Editing a minibinder against a DSBA-like thioredoxin domain

A tyrosine, set beside a proline on a helix, is the landmark of this site on the DSBA-like thioredoxin domain-containing protein from Actinomycetota. The binder is a 67-residue minibinder. Every structure and binding outcome here is a computed prediction, not a measurement.

Target sequence: MTENSESTMEPIDVAADHVRGPLTGHLIVEYGDYECPYSRQAYRAIQRVEDGLDPGVRFAFRHFPLTEIHPHALAAAAAAEAAALQGRFWDMHDLLFHRQKALENDDLQRYAAELGLDIAQFDSDRAGAVVLRRIRRDVESGIASGEVLGTPTLFIDGVVHRAGYDAETLMAALTG

Starting binder sequence: DEFDEDDPEVQAAEYEKVVAFLKRLYRRDGGTEGGRRAIRRAARARLKNMLHTEEEFEEFMAELEAQ

Computed backbone of the complex, before any changes:
């Protein structure tokens, strides 16, 4: 019985969403929080899946900062989007999860410097309305799905994935 | 040499944050049937990595509702 298999995810918008991987194939969408340890578990598992599959998997990340419990999550999401405006979304995404205990303002500026970003532009953009609206778009899409109530929440091919998100379970879901 | 999200102390700290949030939410919204249903859905989603059996989940919900 698969009462939970109906899709309620807002579809990928190639002009707005951050997507990587092959142009076709299975799609994983993660709603995640850069301060959430379980979102970091999913990050590591998805990297293993991406490395372990041929021809690979399409992956999209959408922001869902749990601001009620994670004081740095929104600022980290804003840093990722500010980096996106300079073409470096995925590089900042990796730094934020890899260094999840270091998400204060000075840490975020250091990451932007490590990526060679224009720091004045980065600082201006991450405080600006464009970046905040972009994050709100993702949050609202998660709420609209009715399925994103915590992080991580994964969708595979538009259907919420309720099983475990360790690499072996994800690979089985993608190949079975 | 980096942060280890699998560390039991990291997971326990996250659990405490989630529990505190759910208690606040129950105080705010737990007085109506609709609010209790929404809280139950949120608790299931937020605690799925932390509570391992339906019995553990139902015990948590009973304690939350006894607040």
């Amino acid at each position: 019985m698969t009462e939970n298999s109906e899709s309620t995810m807002e579809p990928i918008d190639v002009a707005a969403d951050h997507v990587r991987g092959p142009l076709t194939g299975h799609l994983i969408v993660e709603y995640g929080d850069y301060e959430c340890p379980y979102s970091r578990q999913a990050y590591r598992a998805i990297q293993r899946v991406e490395d372990g599959l041929d021809p690979g998997v399409r992956f999209a990340f959408r922001h869902f900062p749990l601001t009620e419990i994670h004081p740095h999550a929104l600022a980290a999401a804003a840093a990722a989007e500010a980096a996106a405006l300079q073409g470096r979304f995925w590089d900042m995404h990796d730094l934020l999860f890899h260094r999840q205990k270091a998400l204060e303002n000075d840490d975020l500026q250091r990451y932007a410097a490590e990526l060679g970003l224009d720091i004045a532009q980065f600082d201006s953009d991450r405080a600006g309305a464009v970046v905040l609206r972009r994050i709100r778009r993702d949050v609202e899409s998660g709420i609209a799905s009715g399925e994103v109530l915590g992080t991580p929440t994964l969708f595979i091919d538009g259907v919420v994935h309720r099983a475990g998100y360790d690499a072996e379970t994800l690979m089985a879901a993608l190949t079975g | 040499d980096e942060f280890d999200e699998d560390d039991p102390e990291v997971q326990a700290a996250e659990y405490e944050k989630v529990v505190a949030f759910l208690k606040r939410l129950y105080r705010r919204d737990g007085g109506t049937e609709g609010g209790r249903r929404a809280i139950r859905r949120a608790a299931r989603a937020r605690l799925k990595n932390m509570l391992h059996t339906e019995e553990e989940f139902e015990e948590f919900m009973a304690e939350l509702e006894a607040q």

That tyrosine is target Y38, which shares its helix with P37, R40, Q41 and R44. The binder's N-terminal loop lies against this helix. Binder helix 1 runs from target P37 toward E68, I69 and H70, helix 2 covers target L149, and the loop after it meets target Y38 and Y165. All edits are to the binder, and each mutant is built on and compared with the running best, initially the starting design.

Mutant 1. R24->K/A42->D/R46->Q is called as no different in predicted binding. In helix 1, K24 drops the arginine's hydrogen bond to the backbone of target E68. In helix 2, Q46 shifts from target L66 to I69 but still hydrogen-bonds to the target L149 backbone, which an amide can do without a charge. Position 42 has no steady contact before or after. The starting design stays.

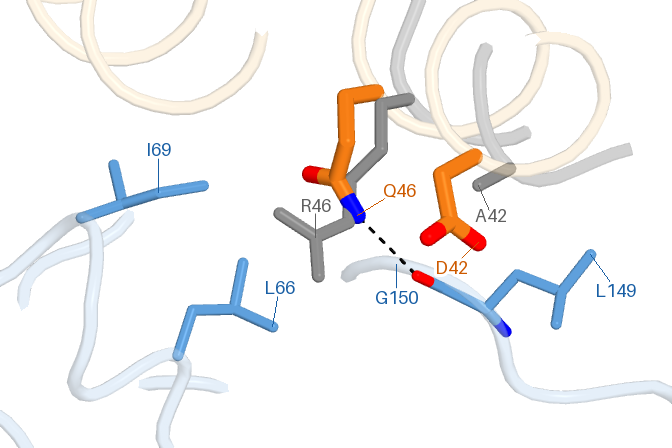
R46->Q and A42->D with target L66, I69, L149 and G150; old side chains are gray, new ones orange and target residues blue. Each close-up shows one of several predicted models, with close polar atoms joined by dashes; the discussion ignores those that don't recur across predictions.

Mutant 2. For Q11->Y/R41->W/N49->L, the predicted outcome is a looser binder than the running best. Y11 in helix 1 gains packing on target P37, Y38 and Q41. Loop residue L49 adds target P152 but cannot hydrogen-bond to Y165 as asparagine did. W41 in helix 2 gives up both the arginine's hydrogen bond to the target G146 backbone and its packing on L149, plausibly the larger cost. The edits are dropped.

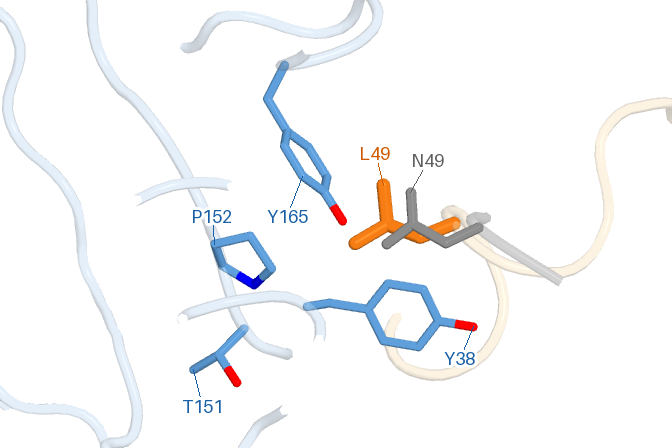
N49->L with target Y38, T151, P152 and Y165.

Mutant 3. Here Q11->L/F21->W/A45->V is examined, and modelled binding is essentially unaffected. L11 settles against target P37 and Y38, where glutamine only grazed the surface. W21 in helix 1 keeps the packing on target E68 and I69, and V45 in helix 2 keeps target L149. Both sites seem to accept a somewhat larger side chain of the same kind. Nothing is carried forward.

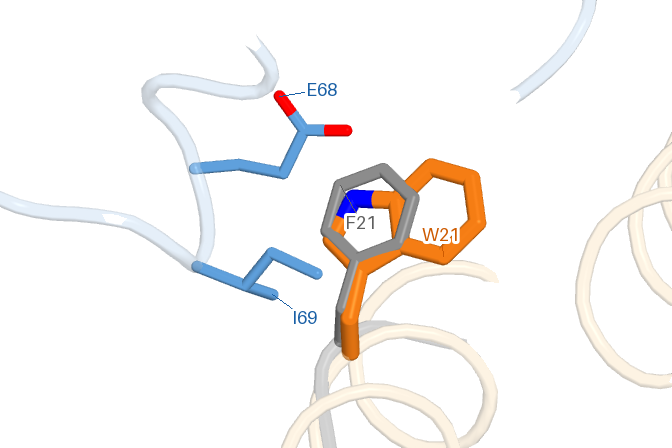
F21->W with target E68 and I69.

Mutant 4. With D6->F/F21->M/R46->K, predicted binding appears greatly diminished. F6 in the N-terminal loop cannot make the aspartate's hydrogen bond to target Q41. M21 holds target I69 but loses E68, perhaps for want of a broad ring. K46 keeps the bond to the target L149 backbone and leaves L66. Each edit removes something, so the blame cannot be assigned. The starting design stays.

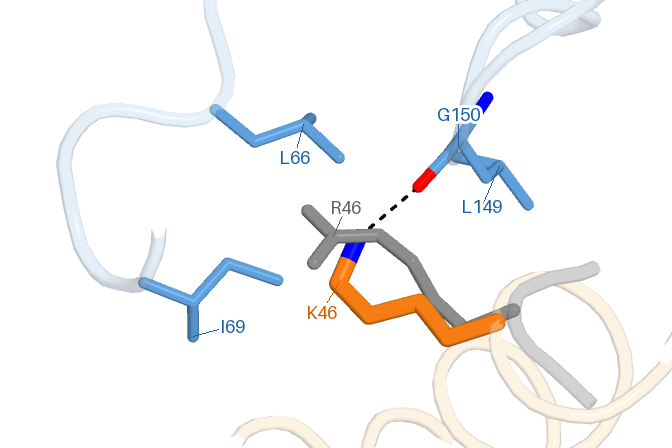
R46->K with target L66, I69, L149 and G150.

Mutant 5. In the screen, F3->M/F21->I is predicted to weaken binding sharply, leaving no reliable pose. Loop residue F3 had rested on target R40, Q100 and K101, and F21 on target E68 and I69. Both replacements are hydrophobic but lack a flat aromatic face. At position 21, that reading would also fit the tryptophan and methionine mutants. The pair is dropped.

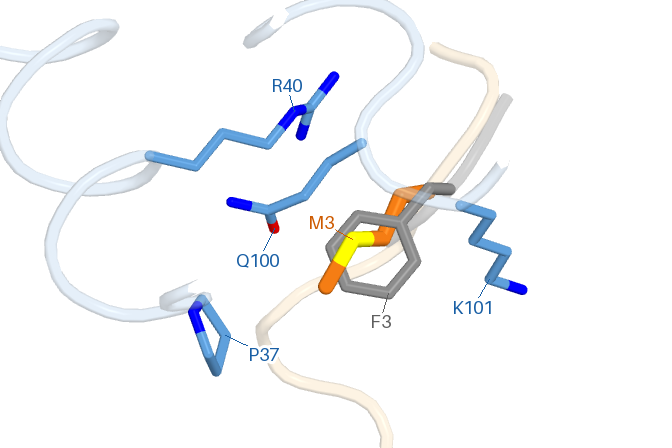
F3->M with target P37, R40, Q100 and K101.

Mutant 6. As a result of K17->E/A45->S, much predicted affinity is lost, and the binder cannot be placed with confidence. K17 in helix 1 had packed on target I69, and A45 on target L149. Glutamate reverses a charge in the neighbourhood of target E68, while serine puts a hydroxyl against a leucine. Either could be unfavorable, and neither is kept.

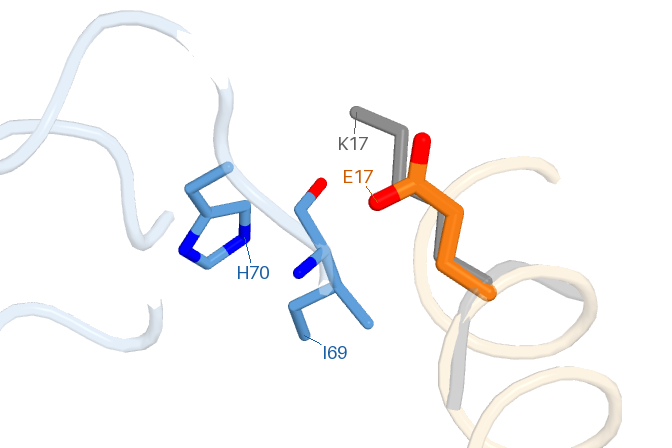
K17->E, laid onto the earlier design's pose, with target I69 and H70.

Mutant 7. Q11->K/A13->E/N49->F is called as better in predicted binding. In helix 1, K11 packs on target Y38, and E13 forms a salt bridge with target K101 where alanine had no steady contact. F49 trades the hydrogen bond to target Y165 for packing across Y38, P152 and Y165. An aromatic ring suits this cluster of rings, though the three edits share the credit. This becomes the running best.

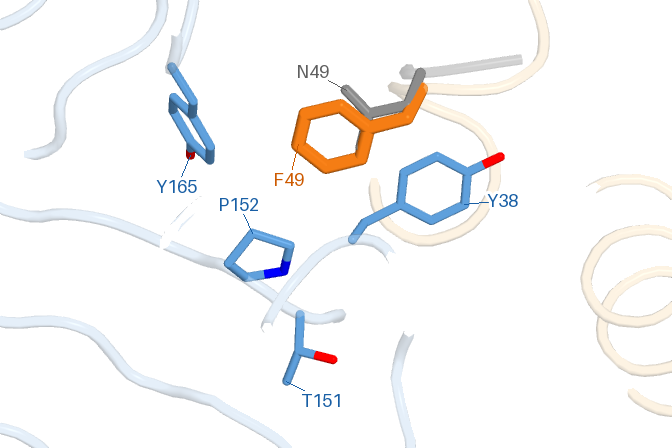
N49->F with target Y38, T151, P152 and Y165.

Mutant 8. For V10->F/A45->F, the predicted outcome is a much looser binder. F10 in helix 1 reaches beyond target P37 to Q100 and K101, and F45 beyond target L149 to G150 and T153. Meanwhile binder F3 and E5 lose contacts with target R40, and E5 leaves P37. The rings may be too bulky for these close approaches, gaining contacts while displacing the N-terminal loop. Mutant 7 stays.

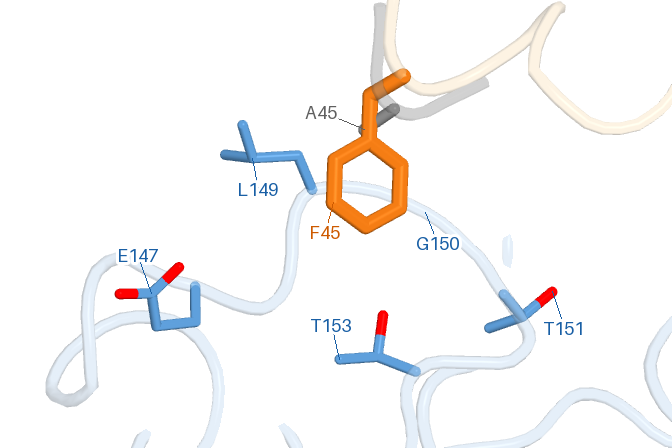
A45->F with target E147, L149, G150, T151 and T153.

Mutant 9. Here E5->H/E14->V/K17->S is examined, and modelled binding falls steeply, with no dependable pose. Loop residue E5 had salt-bridged target R40 and R44. E14 in helix 1 had packed on target P37 and Y38 and hydrogen-bonded to H70, and K17 had lain on target I69. Histidine lacks the negative charge, valine cannot make that hydrogen bond, and serine is short. Their separate costs are unknown, and all are dropped.

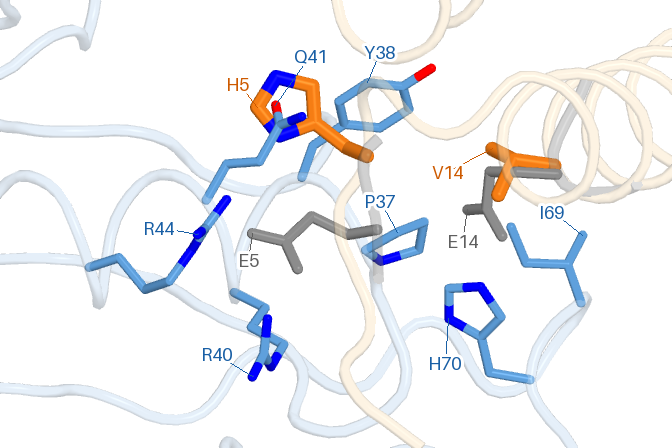
E5->H and E14->V, laid onto the earlier design's pose, with target P37, Y38, R40, Q41, R44, I69 and H70.

Mutant 10. With D6->E/V19->A, predicted binding appears enhanced. E6 keeps the hydrogen bond to target Q41 but not the salt bridge that D6 makes with target R44 in the running best. Position 19, in helix 1, has no steady contact either way. Binder E13 also loses target K101, and binder R24 its bond to target E68. The contacts do not explain the gain. This becomes the running best.

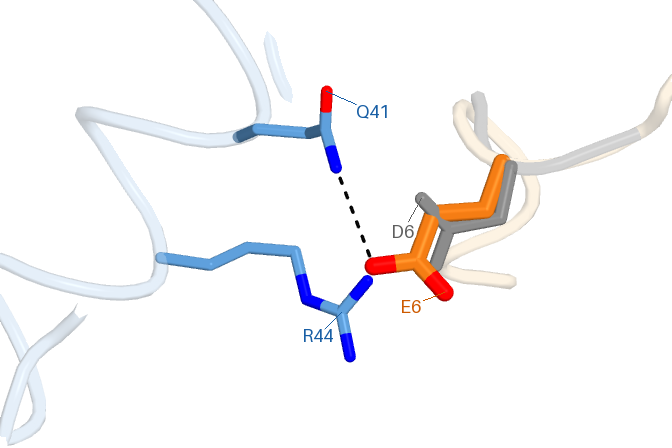
D6->E with target Q41 and R44.

Mutant 11. In the screen, E5->A/K23->R/A42->V is predicted to strengthen binding. A5 gives up the salt bridges to target R40 and R44 and packs on P37, Y38 and Q41. A methyl group may let the loop sit closer to this helix, and those bridges look dispensable. R23 in helix 1 has no steady contact, and V42, like the alanine, only brushes target L149. Binder R24 regains the backbone of target E68. All three edits pass into the new running best.

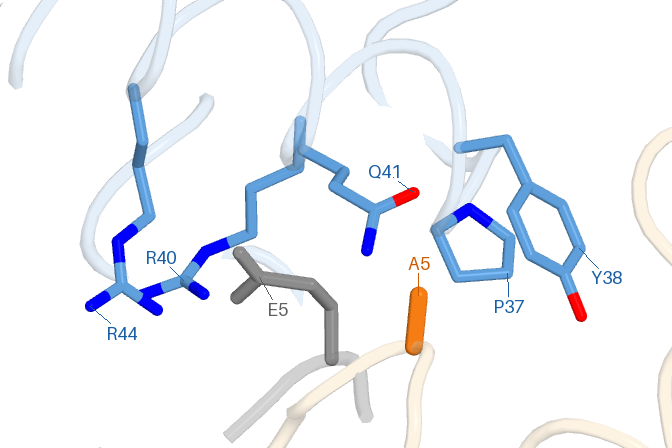
E5->A with target P37, Y38, R40, Q41 and R44.

Mutant 12. As a result of E2->P/K17->E/K48->I, predicted affinity drops heavily, and no trustworthy pose emerges. E2 had no steady contact, but proline restricts the loop backbone. I48 in helix 2 cannot make the hydrogen bond that K48 gives target Y165 in the running best. E17 again replaces the lysine on target I69, and its recurrence from mutant 6 makes it a suspect. Mutant 11 stays.

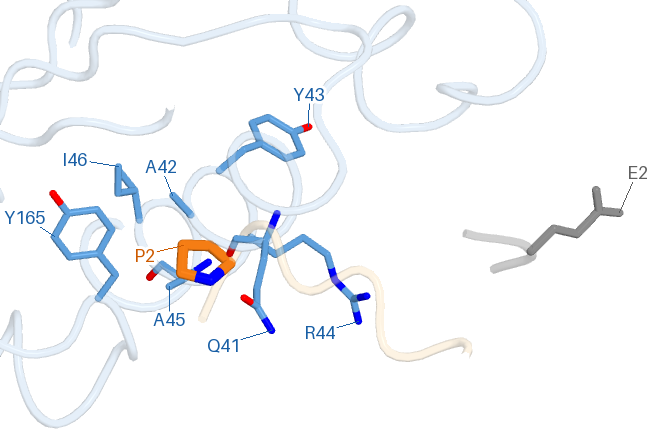
E2->P, laid onto the earlier design's pose, with target Q41 through I46 and Y165.

Mutant 13. E2->L/A5->Y/V18->Y is called as far worse in predicted binding. L2 only grazes target H98. Y5 keeps target Q41 but loses P37 and Y38, consistent with a spot that prefers a small residue. Y18 in helix 1 packs on target L66 and I69, where valine just brushed I69. Binder R46 loses target L66 and G150, possibly crowded out by that ring. The edits are dropped.

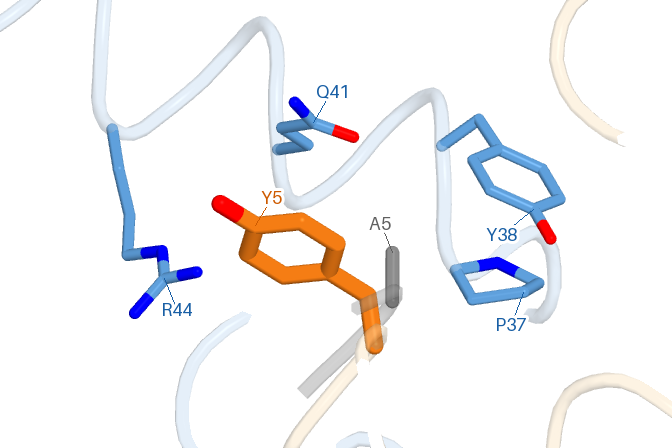
A5->Y with target P37, Y38, Q41 and R44.

Mutant 14. For F3->W/R46->K, the predicted outcome is a far looser binder. W3 spreads from target K101 onto P37, R40 and Q100. K46 retains the bond to the target L149 backbone but swaps L66 and G150 for I69. Binder R41 loses target G146 and L149, suggesting that helix 2 is unseated. Lysine at 46 also featured in mutant 4, yet its contacts here resemble those of the tolerated glutamine, so the cause is uncertain. Neither edit is kept.

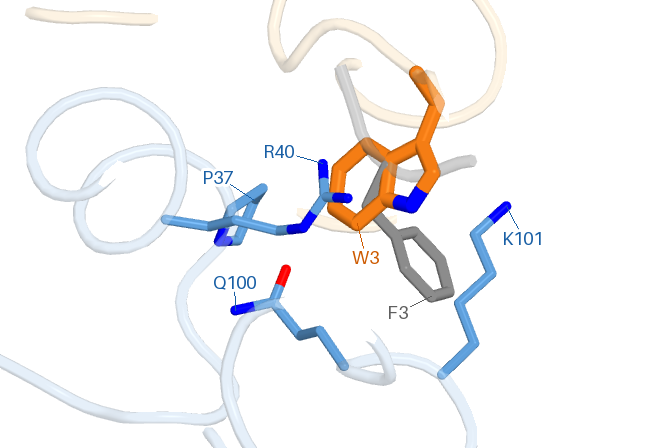
F3->W, with the old binder laid onto the new pose, beside target P37, R40, Q100 and K101.

Mutant 15. Here E6->R/E14->Y/V18->M is examined, and modelled binding is strongly diminished. R6 only skims target Q41, as E6 now does, but adds positive charge near the target's arginines. Y14 packs on target P37, Y38 and I69 but loses H70, which the carboxylate hydrogen-bonded. M18 packs on target I69, and binder R46 again loses L66. The lost histidine bond is one plausible cost. The running best is unchanged.

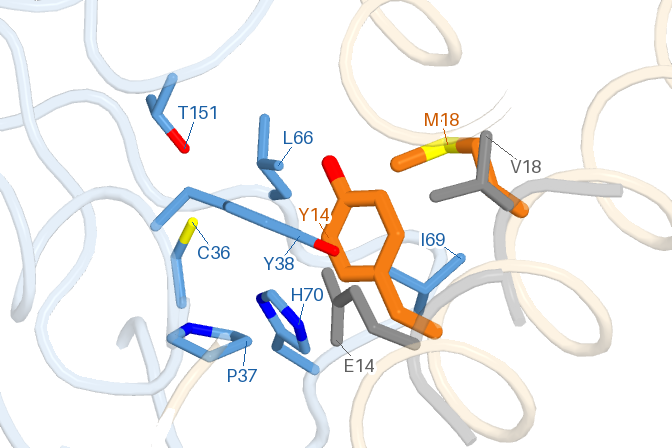
E14->Y and V18->M with target P37, Y38, L66, I69 and H70.

Mutant 16. With E6->Q/K17->A/F49->L, predicted binding appears much diminished. Q6 still skims target Q41 and A17 still touches target I69, but both lose their charge. L49 keeps target Y38 and Y165 and loses P152. Leucine reached that proline in mutant 2, which also fared worse, so an aromatic face may matter more than reach alone. The edits are dropped.

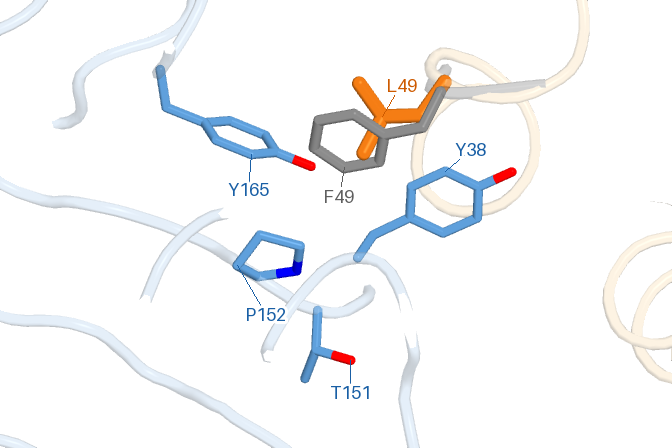
F49->L with target Y38, T151, P152 and Y165.

Mutant 17. In the screen, F3->D/R46->H is predicted to leave binding about unchanged. D3 lets go of target R40 and K101, while H46 reproduces the arginine's packing on target L66 and G150 and its bond to the L149 backbone. Binder R28 gains a salt bridge with target E68, which may offset losses. The ring at position 3 thus seems dispensable, pointing toward position 21 as the trouble in mutant 5. The running best stays.

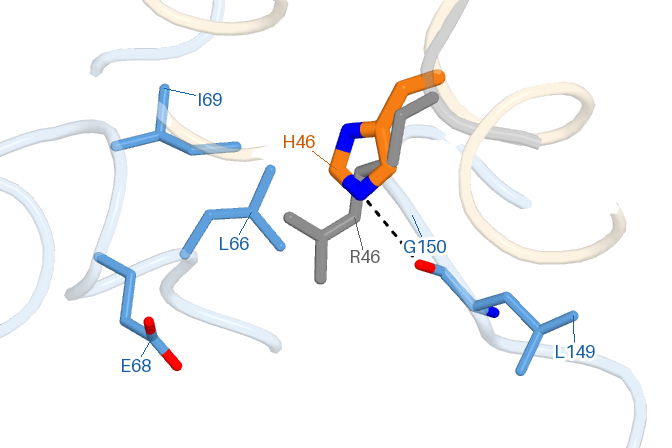
R46->H with target L66, E68, I69, L149 and G150.

The overall best is mutant 11, which carries E5->A/D6->E/Q11->K/A13->E/V19->A/K23->R/A42->V/N49->F. It is predicted to bind far better than the starting design, and its interface is modelled with confidence.

Final binder sequence: DEFDAEDPEVKAEEYEKVAAFLRRLYRRDGGTEGGRRAIRRVARARLKFMLHTEEEFEEFMAELEAQ

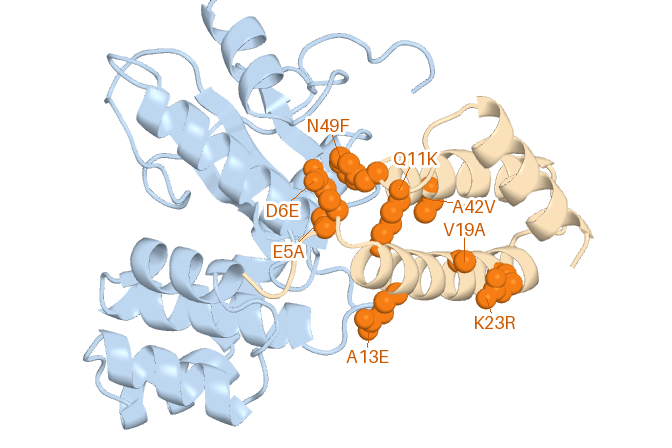
The whole final complex, with the target pale blue, the binder pale orange and side chains that differ from the start as orange spheres.

Edits always came in groups, so preferences at single positions are inferences. Around target P37 and Y38, the predictions favor small side chains at binder positions 5 and 10, a glutamate at 14 that hydrogen-bonds to target H70, and phenylalanine at 49 against target Y38, P152 and Y165, with M50 and K48 alongside. Over target E68 and I69, they favor an aromatic residue at binder 21 and lysine at 17, although the lysine's packing on I69 can lapse without a predicted cost.

At target L149, they favor alanine or valine at binder 45, arginine at 41 reaching the target G146 backbone, and arginine, glutamine or histidine at 46 bonding to the L149 backbone. Near the target's R40 and R44, they favor keeping binder 6 acidic. Best avoided, on these predictions, are bulky replacements at binder 5, 10, 18 and 45, non-aromatic residues at 21, glutamate at 17, lysine at 46 and loss of the carboxylate at 14. Added contacts from a larger side chain often come with losses elsewhere on this site.